The target was a DUF4116 domain-containing protein from Clostridioides.

Target sequence: MKYIKDQTEEMCLESIKQNPFTIYYVNEQLDEICREALRQNKNTIEYIKDKEKYLEEFDIKYLKKQGKVREVIAIKENEEWLFTVGCQFKMTKEKFIYRIHTDNGGFNLSLGINVHRKVYLNFLEQFD

Starting nanobody (the binder, numbered sequentially along its chain): EVQLVESGGGLVQAGGSLRLSCVASGITGGLIQMAWYRQPPGNERDWVATIVGSITAYADSVKGRFTVSRDNAKNTLYLQMNSLEPEDTATYYCWDEKREIWGQGTLVTVSS

Predicted structure:
């Protein structure tokens, strides 16, 4: 799959059915291909280029990257909202708040991350 | 004008407990993003605890001993401090993150 320059929709769908995270290697992420990956595993949203198109349909909450503010993906699993920020995969809300304050989660304080804390906390308000 | 007023500080022996209150006045929309900070004598202000909606997070030094809570009907934020240690001695400040407002602080002194 990843070594093929001329990918067909059928080739992509078959690859996705075997492993939905192969969406990462799909050159043209057609609508049906993205939806199939998301149906198998919502966490494939991380590799979908046009994320915002699918958010409402799959009940995914999303904070778009804004300068030094990193994108945040929130997916509900087992009745709990889990947050993904870069390599920090499936954090609880408590852990995310902790990392915002302590920079142990890969935030860069030298780039003014403390002044952006409000943006993350505003996003987190929707998750009671 | 929105104001935050802390109370409940005082002198307490090591191992003791205190409950701090932060009463907000002139506020609409409740206390949603609130935090406690503390400033030990001669030091910078350190994060203690944060509450966003119903979810809380704590600094390592206080986790398991301190509990932050909120009563929106009274526009009041609380900090229950148990098993106090001399290193908990500090002026404690209420912080409204969303409105960017500090309280005036309340002094907690923990004697050995």
């Amino acid at each position: 799959m990843k070594y093929i320059k001329d990918q067909t929709e059928e080739m992509c769908l078959e690859s996705i059915k075997q492993n939905p995270f192969t969406i990462y290697y799909v050159n043209e992420q057609l609508d049906e291909i993205c939806r199939e990956a998301l149906r198998q595993n919502k966490n494939t949203i991380e590799y979908i280029k046009d994320k915002e198109k699918y958010l409402e349909e799959f009940d995914i909450k999303y904070l778009k990257k804004q300068g030094k503010v990193r994108e945040v993906i929130a997916i509900k699993e087992n009745e709990e909202w889990l947050f993904t920020v870069g390599c920090q995969f499936k954090m609880t809300k408590e852990k995310f708040i902790y990392r915002i304050h302590t920079d142990n989660g890969g935030f860069n304080l030298s780039l003014g991350i403390n002044v952006h804390r409000k943006v993350y906390l505003n996003f987190l308000e929707q998750f009671d | 004008e929105v104001q935050l007023v802390e109370s409940g500080g005082g002198l307490v022996q090591a191992g003791g407990s205190l409950r701090l209150s932060c009463v907000a006045s002139g506020i609409t929309g409740g206390l949603i993003q609130m935090a406690w900070y503390r400033q030990p004598p001669g030091n910078e202000r350190d994060w203690v605890a944060t509450i966003v909606g119903s979810i809380t997070a704590y600094a390592d030094s206080v986790k398991g001993r301190f509990t932050v809570s909120r009563d929106n009907a009274k526009n009041t934020l609380y900090l229950q401090m148990n098993s106090l240690e001399p290193e908990d001695t500090a002026t404690y400040y209420c912080w409204d993150e969303k409105r960017e407002i500090w309280g005036q602080g309340t002094l907690v002194t923990v004697s050995s």

All structures and binding effects described here were computed, and none was measured.

## Mutant 1

This mutant combined p.Gly53Lys and p.Ile55Tyr in CDR2 with p.Glu97Lys in CDR3. Gly53 had grazed target Asp128, Ile55 had packed against target Lys93, Glu94 and Ile97, and Glu97 had formed a salt bridge with target Arg117 while touching Leu121.

The modelled interface deteriorated sharply, and no reliable pose emerged. Lys97 may have been repelled by target Arg117, but no edit could be blamed individually.

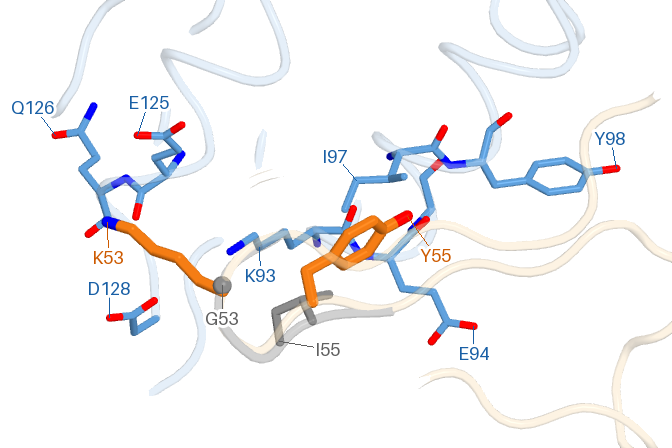
Edits p.Ile55Tyr and p.Gly53Lys, overlaid on the earlier pose near target Lys93, Glu94, Ile97 and Asp128, with old side chains gray, new ones orange and target residues blue. The close-ups each come from a single predicted structure, whose polar contacts are dashed; a bond that most other predictions lack is treated as absent in the text.

## Mutant 2

In CDR2, p.Thr56Asn replaced a residue that only brushed target Glu94. Predicted affinity was essentially unchanged, and the starting design remained the current lead. Asn56 made equally little contact, suggesting a peripheral position.

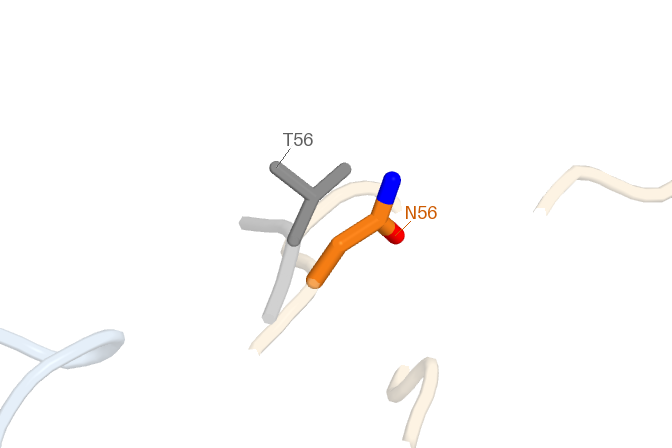
Edit p.Thr56Asn, with no target residue close enough to be drawn.

## Mutant 3

The edit p.Glu97Phe put an aromatic ring in place of the acid that paired with target Arg117 and touched Leu121. The modelled interface was about as good as before.

Phe97 packed against target His101, Arg117 and Leu121. Binder Lys98 gained a hydrogen bond to target Asn122, while binder Tyr37 lost its bond to Arg117. The added packing may have offset the lost polar interactions.

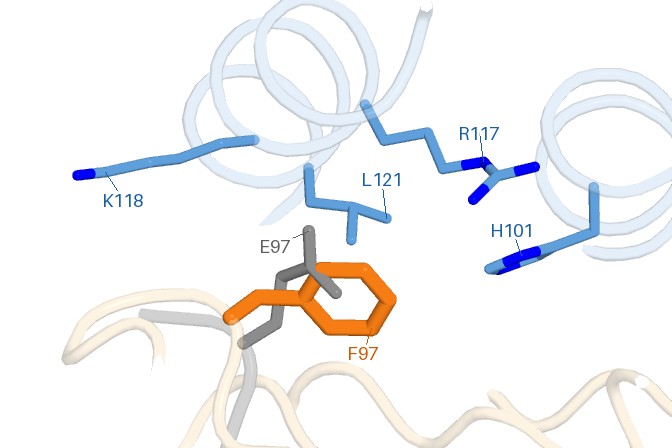
Edit p.Glu97Phe with target His101, Arg117, Lys118 and Leu121.

## Mutant 4

In CDR3, p.Glu100Ser shortened a side chain that had formed a salt bridge with target Lys118. The edit was expected to enhance affinity, and this mutant became the current lead.

Ser100 hydrogen-bonded to the same lysine. A small hydroxyl may have engaged it at a lower cost in flexibility and desolvation than glutamate.

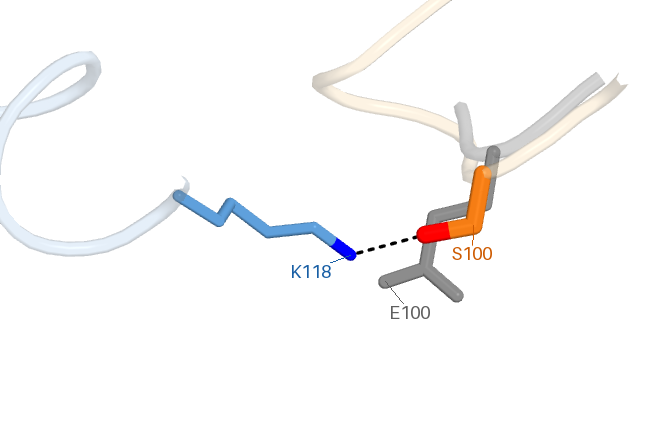
Edit p.Glu100Ser with target Lys118.

## Mutant 5

Binder Thr50, in CDR2, packed against target Ile97 and His101 and hydrogen-bonded to the histidine. With p.Thr50Asn, the modelled interface deteriorated greatly.

Asn50 retained those interactions, although binder Glu97 lost contact with target Arg117. That salt bridge had been dispensable in mutant 3, so the contacts did not explain the size of the decline.

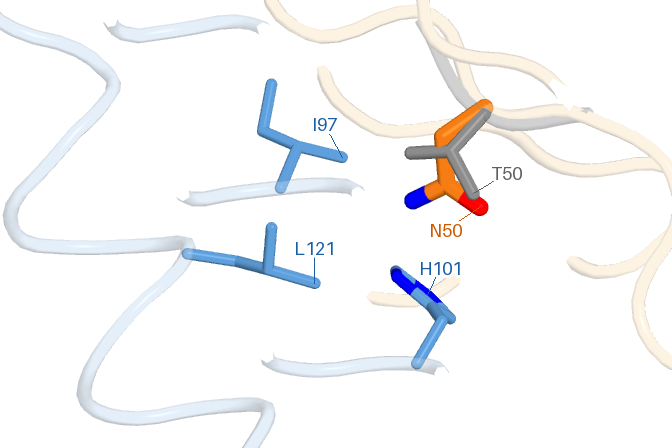
Edit p.Thr50Asn with target Ile97, His101 and Leu121.

## Mutant 6

The edit p.Glu97Asp shortened the acid that lay against target Arg117 and Leu121 and paired with the arginine. No appreciable change in affinity was predicted.

Asp97 packed against target Lys118 and Leu121 without the salt bridge, and binder Gln33 lost its contact with target Glu125. Pairing with Arg117 again appeared optional.

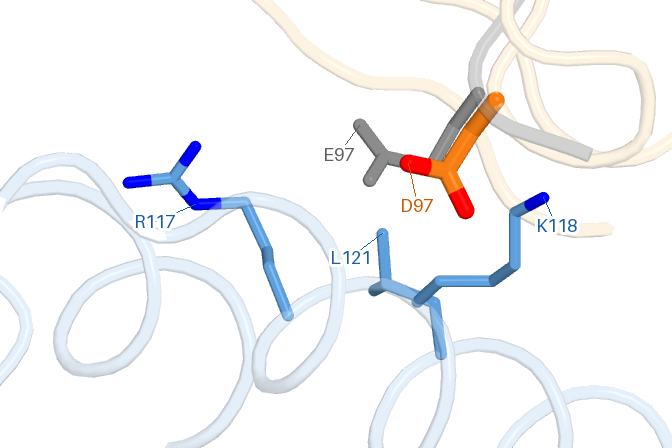
Edit p.Glu97Asp with target Arg117, Lys118 and Leu121.

## Mutant 7

With p.Ser100Asp, a negative charge replaced the hydroxyl bonded to target Lys118. A large reduction in affinity was expected, and the binder could not be placed with confidence. Charge complementarity was evidently insufficient here, perhaps because aspartate branches too near the backbone.

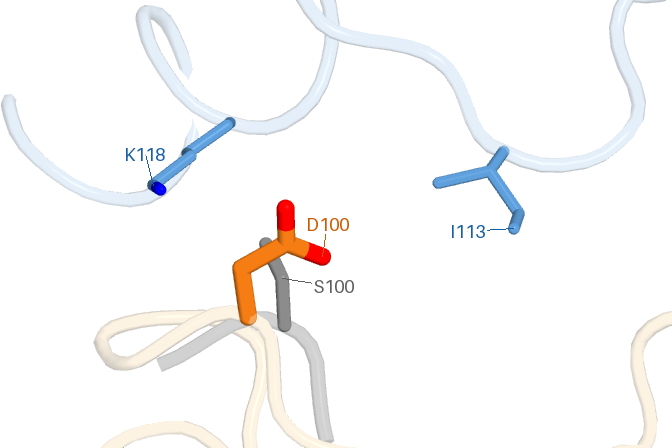
Edit p.Ser100Asp with target Ile113 and Lys118.

## Mutant 8

The edit p.Thr50Leu introduced a larger, nonpolar residue where threonine had touched target Ile97 and hydrogen-bonded to His101. The modelled interface deteriorated severely, leaving no dependable pose. Since asparagine had also fared poorly despite keeping the hydrogen bond, the site may have had little room beyond threonine.

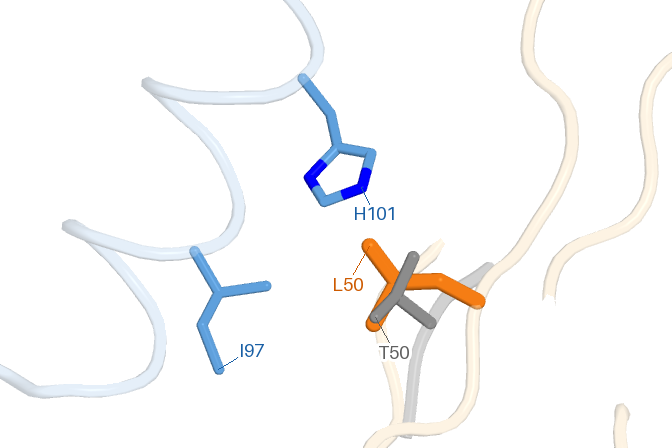
Edit p.Thr50Leu with target Ile97 and His101.

## Mutant 9

Here p.Ser54Asn and p.Ile55Asp in CDR2 accompanied p.Glu97Asp. Ser54 had hydrogen-bonded to target Asp128, Ile55 had rested on target Lys93, Glu94 and Ile97, and Glu97 had contacted target Arg117 and Leu121. Together, the edits were expected to reduce affinity substantially.

Asn54 scarcely reached Asp128, Asp55 formed a salt bridge with Lys93 but left Glu94 and Ile97, and Asp97 retained only Leu121. Because p.Glu97Asp alone had been neutral, the lost CDR2 interactions were the likelier cause.

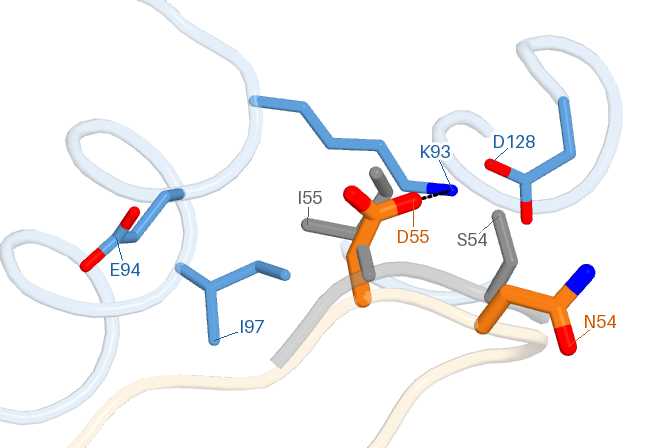
Edits p.Ile55Asp and p.Ser54Asn with target Lys93, Glu94, Ile97 and Asp128.

## Mutant 10

The edit p.Ser100Asn exchanged the hydroxyl bonded to target Lys118 for an amide. Marked deterioration of the modelled interface followed, with no trustworthy pose. Asparagine and aspartate differ in charge but share a short, branched shape, which may have fitted worse than either serine or the more flexible glutamate.

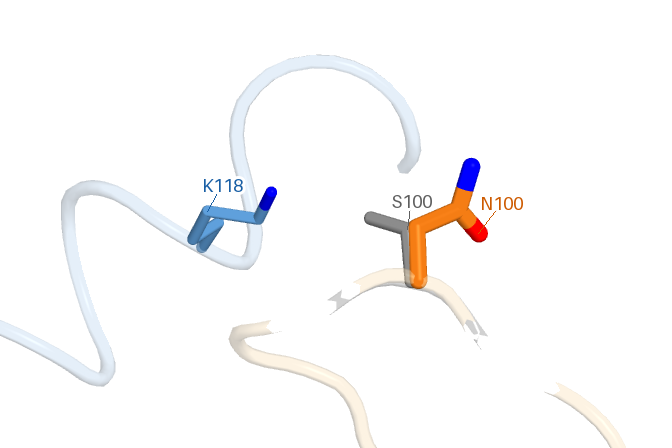
Edit p.Ser100Asn, overlaid on the earlier pose, with target Lys118.

## Mutant 11

Binder Gly53, which lay just within reach of target Asp128, acquired a hydrophobic side chain through p.Gly53Ile. Predicted affinity stayed about level.

Ile53 packed against target Glu125. Binder Ala57 gained contact with target Tyr98, and binder Lys98 bonded to target Asn122. Position 53 apparently had room for bulk but gained little from it.

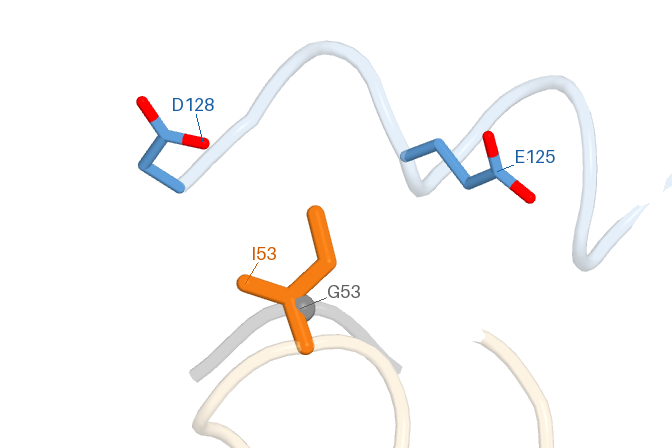
Edit p.Gly53Ile with target Glu125 and Asp128.

## Mutant 12

This mutant carried p.Gly53Arg, p.Glu97Asp and p.Ser100Glu. Gly53 had skimmed target Asp128, Glu97 had engaged target Arg117 and Leu121, and Ser100 had bonded to target Lys118. The modelled interface neither improved nor deteriorated appreciably.

Arg53 touched target Glu125 and Asp128 and bonded to the Glu125 backbone. Asp97 shifted from Arg117 to Lys118, with which Glu100 restored its salt bridge. Binder Gln33 lost Glu125 but bonded to the backbone of target Asn122. Gains and losses may have cancelled.

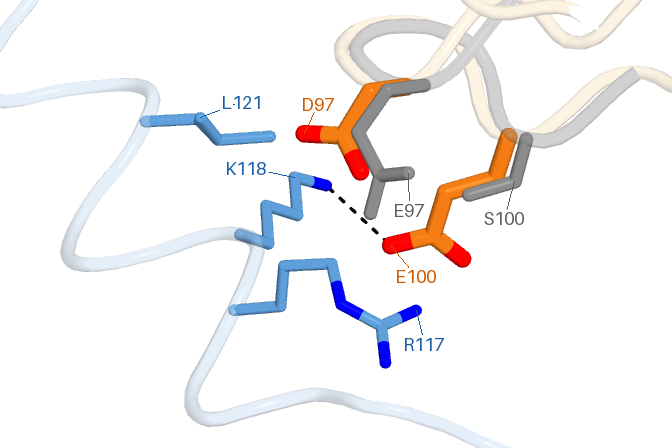
Edits p.Glu97Asp and p.Ser100Glu with target Arg117, Lys118 and Leu121.

## Mutant 13

The edits p.Thr50Ser, p.Ile55Phe and p.Ser100Asp were made together. Thr50 had contacted target Ile97 and His101, Ile55 had packed on target Lys93, Glu94 and Ile97, and Ser100 had bonded to target Lys118.

Expected affinity fell steeply, and no credible pose was obtained. Because p.Ser100Asp alone had behaved similarly, the other edits could not be judged.

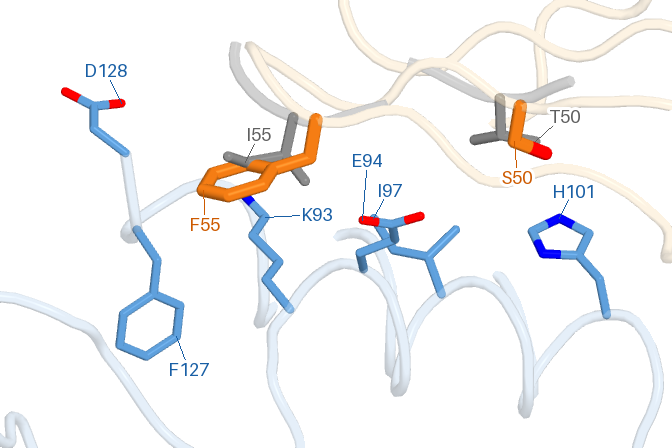
Edits p.Ile55Phe and p.Thr50Ser with target Lys93, Glu94, Ile97 and His101.

## Mutant 14

With p.Gly53Glu, an acid replaced the glycine that had lightly touched target Asp128. The modelled interface deteriorated.

Glu53 made only glancing contact with target Glu125 and Asp128, and binder Lys98 lost its backbone hydrogen bond to target Lys118. Since isoleucine had been tolerated, repulsion from the target's acids was a likelier cause than size.

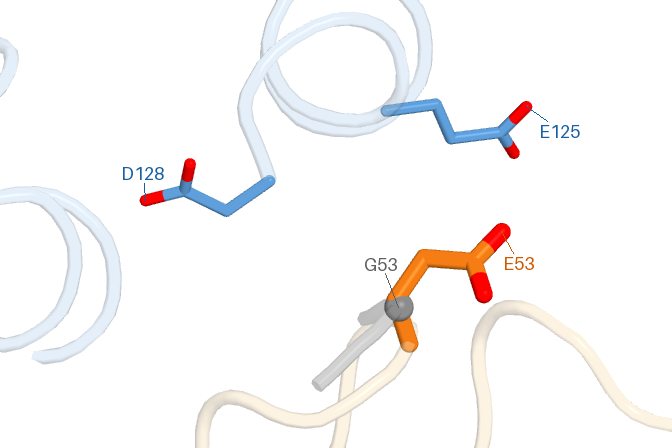
Edit p.Gly53Glu with target Glu125 and Asp128.

## Mutant 15

In CDR1, p.Gln33Val replaced a residue that packed against target Leu121 and Glu125 and hydrogen-bonded to Asn122 and Glu125. The modelled interface improved, making this mutant the current lead.

Val33 kept the packing without the hydrogen bonds. Binder Val52 and Ala57 gained contact with target Leu124 and Tyr98, respectively, while binder Glu97 left target Arg117 and bonded to the Lys118 backbone. A compact nonpolar residue probably suited Leu121 and let the helical surfaces of the target sit closer.

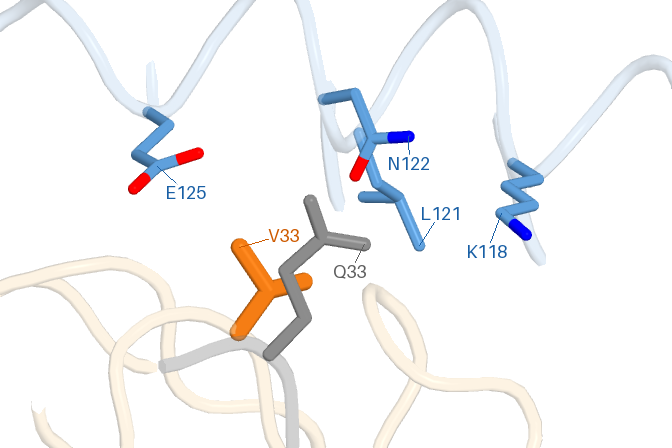
Edit p.Gln33Val with target Lys118, Leu121, Asn122 and Glu125.

## Mutant 16

Binder Gly53 had no persistent target contact in the current lead. Introduced alone, p.Gly53Arg left predicted affinity much the same and was not retained.

Arg53 formed a salt bridge with target Asp128, packed against Glu125 and bonded to its backbone. The cost of ordering a long side chain at the target's C-terminus may have absorbed any benefit.

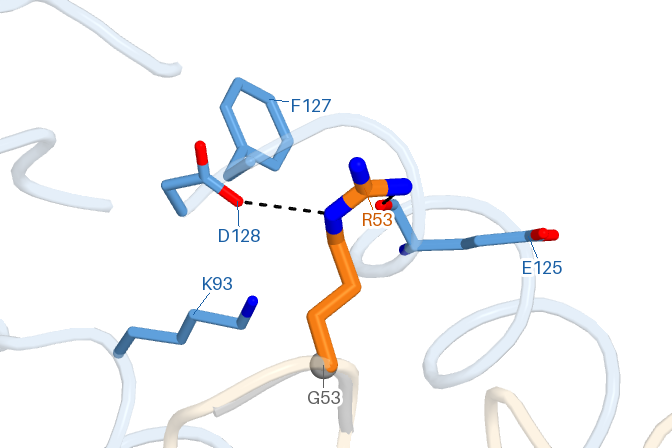
Edit p.Gly53Arg with target Lys93, Glu125, Phe127 and Asp128.

## Mutant 17

This mutant joined p.Ile32Asn in CDR1 to p.Gly53Arg and p.Thr56Val. Ile32 had packed against target Glu125, Gly53 had lacked a lasting contact, and Thr56 had grazed target Glu94. The combination was expected to enhance affinity and became the current lead.

Asn32 added a hydrogen bond to Glu125 while preserving the packing, and binder Val52 also gained contact with that residue. Arg53 again engaged the Glu125 backbone and Asp128, whereas Val56 remained peripheral. A polar partner for Glu125 plausibly helped, but Asn32 was not tested alone and could not be given the credit.

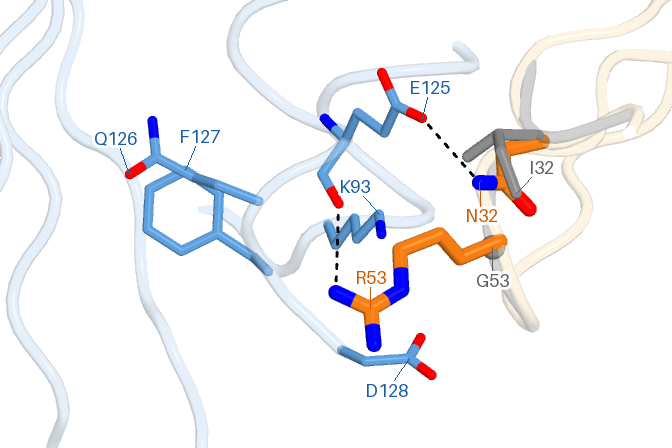
Edits p.Gly53Arg and p.Ile32Asn with target Lys93, Glu125, Gln126 and Asp128.

## Mutant 18

The edits were p.Arg53His, p.Ile55Met and p.Ser100Asp. Arg53 had engaged target Glu125 and Asp128, Ile55 had packed against target Lys93 and Glu94, and Ser100 had bonded to target Lys118. The modelled interface deteriorated considerably.

His53 bonded to the backbones of target Glu125 and Phe127 but lost the Asp128 salt bridge. Met55 kept the packing, and Asp100 paired with Lys118. Binder Trp95 gained contact with target Leu121 as binder Thr50 lost it. Hydrogen bonds from binder Asn32 to Glu125 and from the binder Val52 backbone to Lys93 disappeared, and binder Glu97 approached the like-charged Glu125. Asp100 was suspect given mutant 7, although its role here was not isolated.

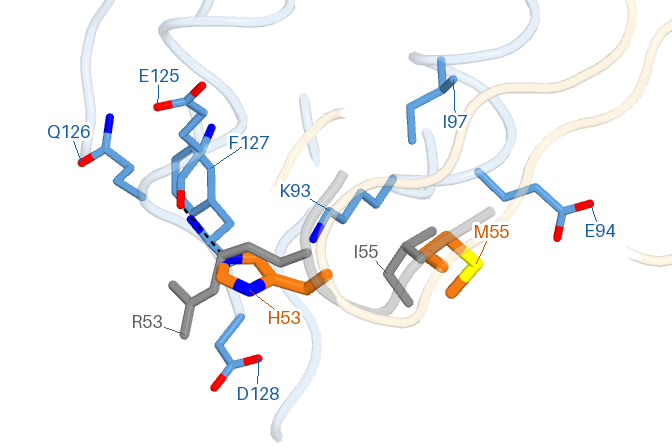
Edits p.Arg53His and p.Ile55Met with target Lys93, Glu94, Glu125, Phe127 and Asp128.

## Overall best design

Mutant 17 was the best design, carrying p.Ile32Asn, p.Gln33Val, p.Gly53Arg, p.Thr56Val and p.Glu100Ser. Its interface was confidently modelled, and its predicted affinity was far higher than that of the starting nanobody.

Final sequence: EVQLVESGGGLVQAGGSLRLSCVASGITGGLNVMAWYRQPPGNERDWVATIVRSIVAYADSVKGRFTVSRDNAKNTLYLQMNSLEPEDTATYYCWDEKRSIWGQGTLVTVSS

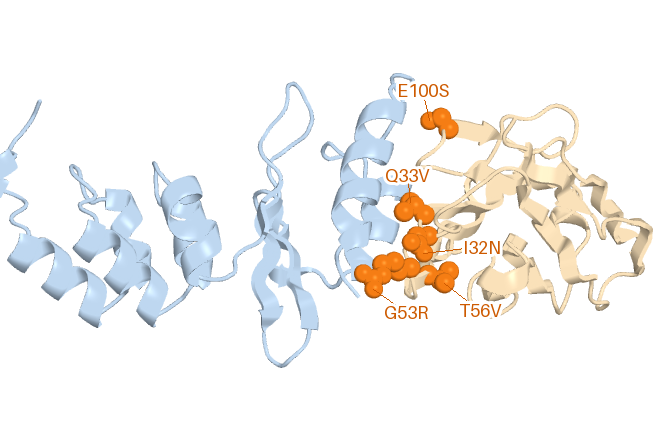
The final complex, with the target pale blue, the binder pale orange and side chains differing from the start shown as orange spheres.

## What the predictions favored

The modelled interface centred on the target's helical residues Ile97, Tyr98, His101, Leu121 and Leu124, covered by binder Val33, Trp47, Thr50, Val52 and Ala57. The predictions favored compact valine over glutamine at position 33, and threonine over larger residues at 50. They also supported keeping Ile55 against target Lys93 and Glu94, although its replacements occurred only in combinations. Framework residues Tyr37, Asp60 and Lys63, never edited, supplied polar partners for target Arg117, Tyr98 and Glu94, respectively.

Around target Glu125 and Asp128, the best design presented hydrogen-bond donors and positive charges through Asn32, Arg53, Ser54 and Lys98, although Arg53 alone brought no predicted gain. Opposite target Lys118, serine was preferred at binder position 100. Position 97 tolerated phenylalanine or aspartate, and position 56 appeared to matter little.

The predictions argued against glutamate at binder position 53, asparagine or leucine at 50, and aspartate or asparagine at 100. Overall, they favored well-fitting side chains over added salt bridges.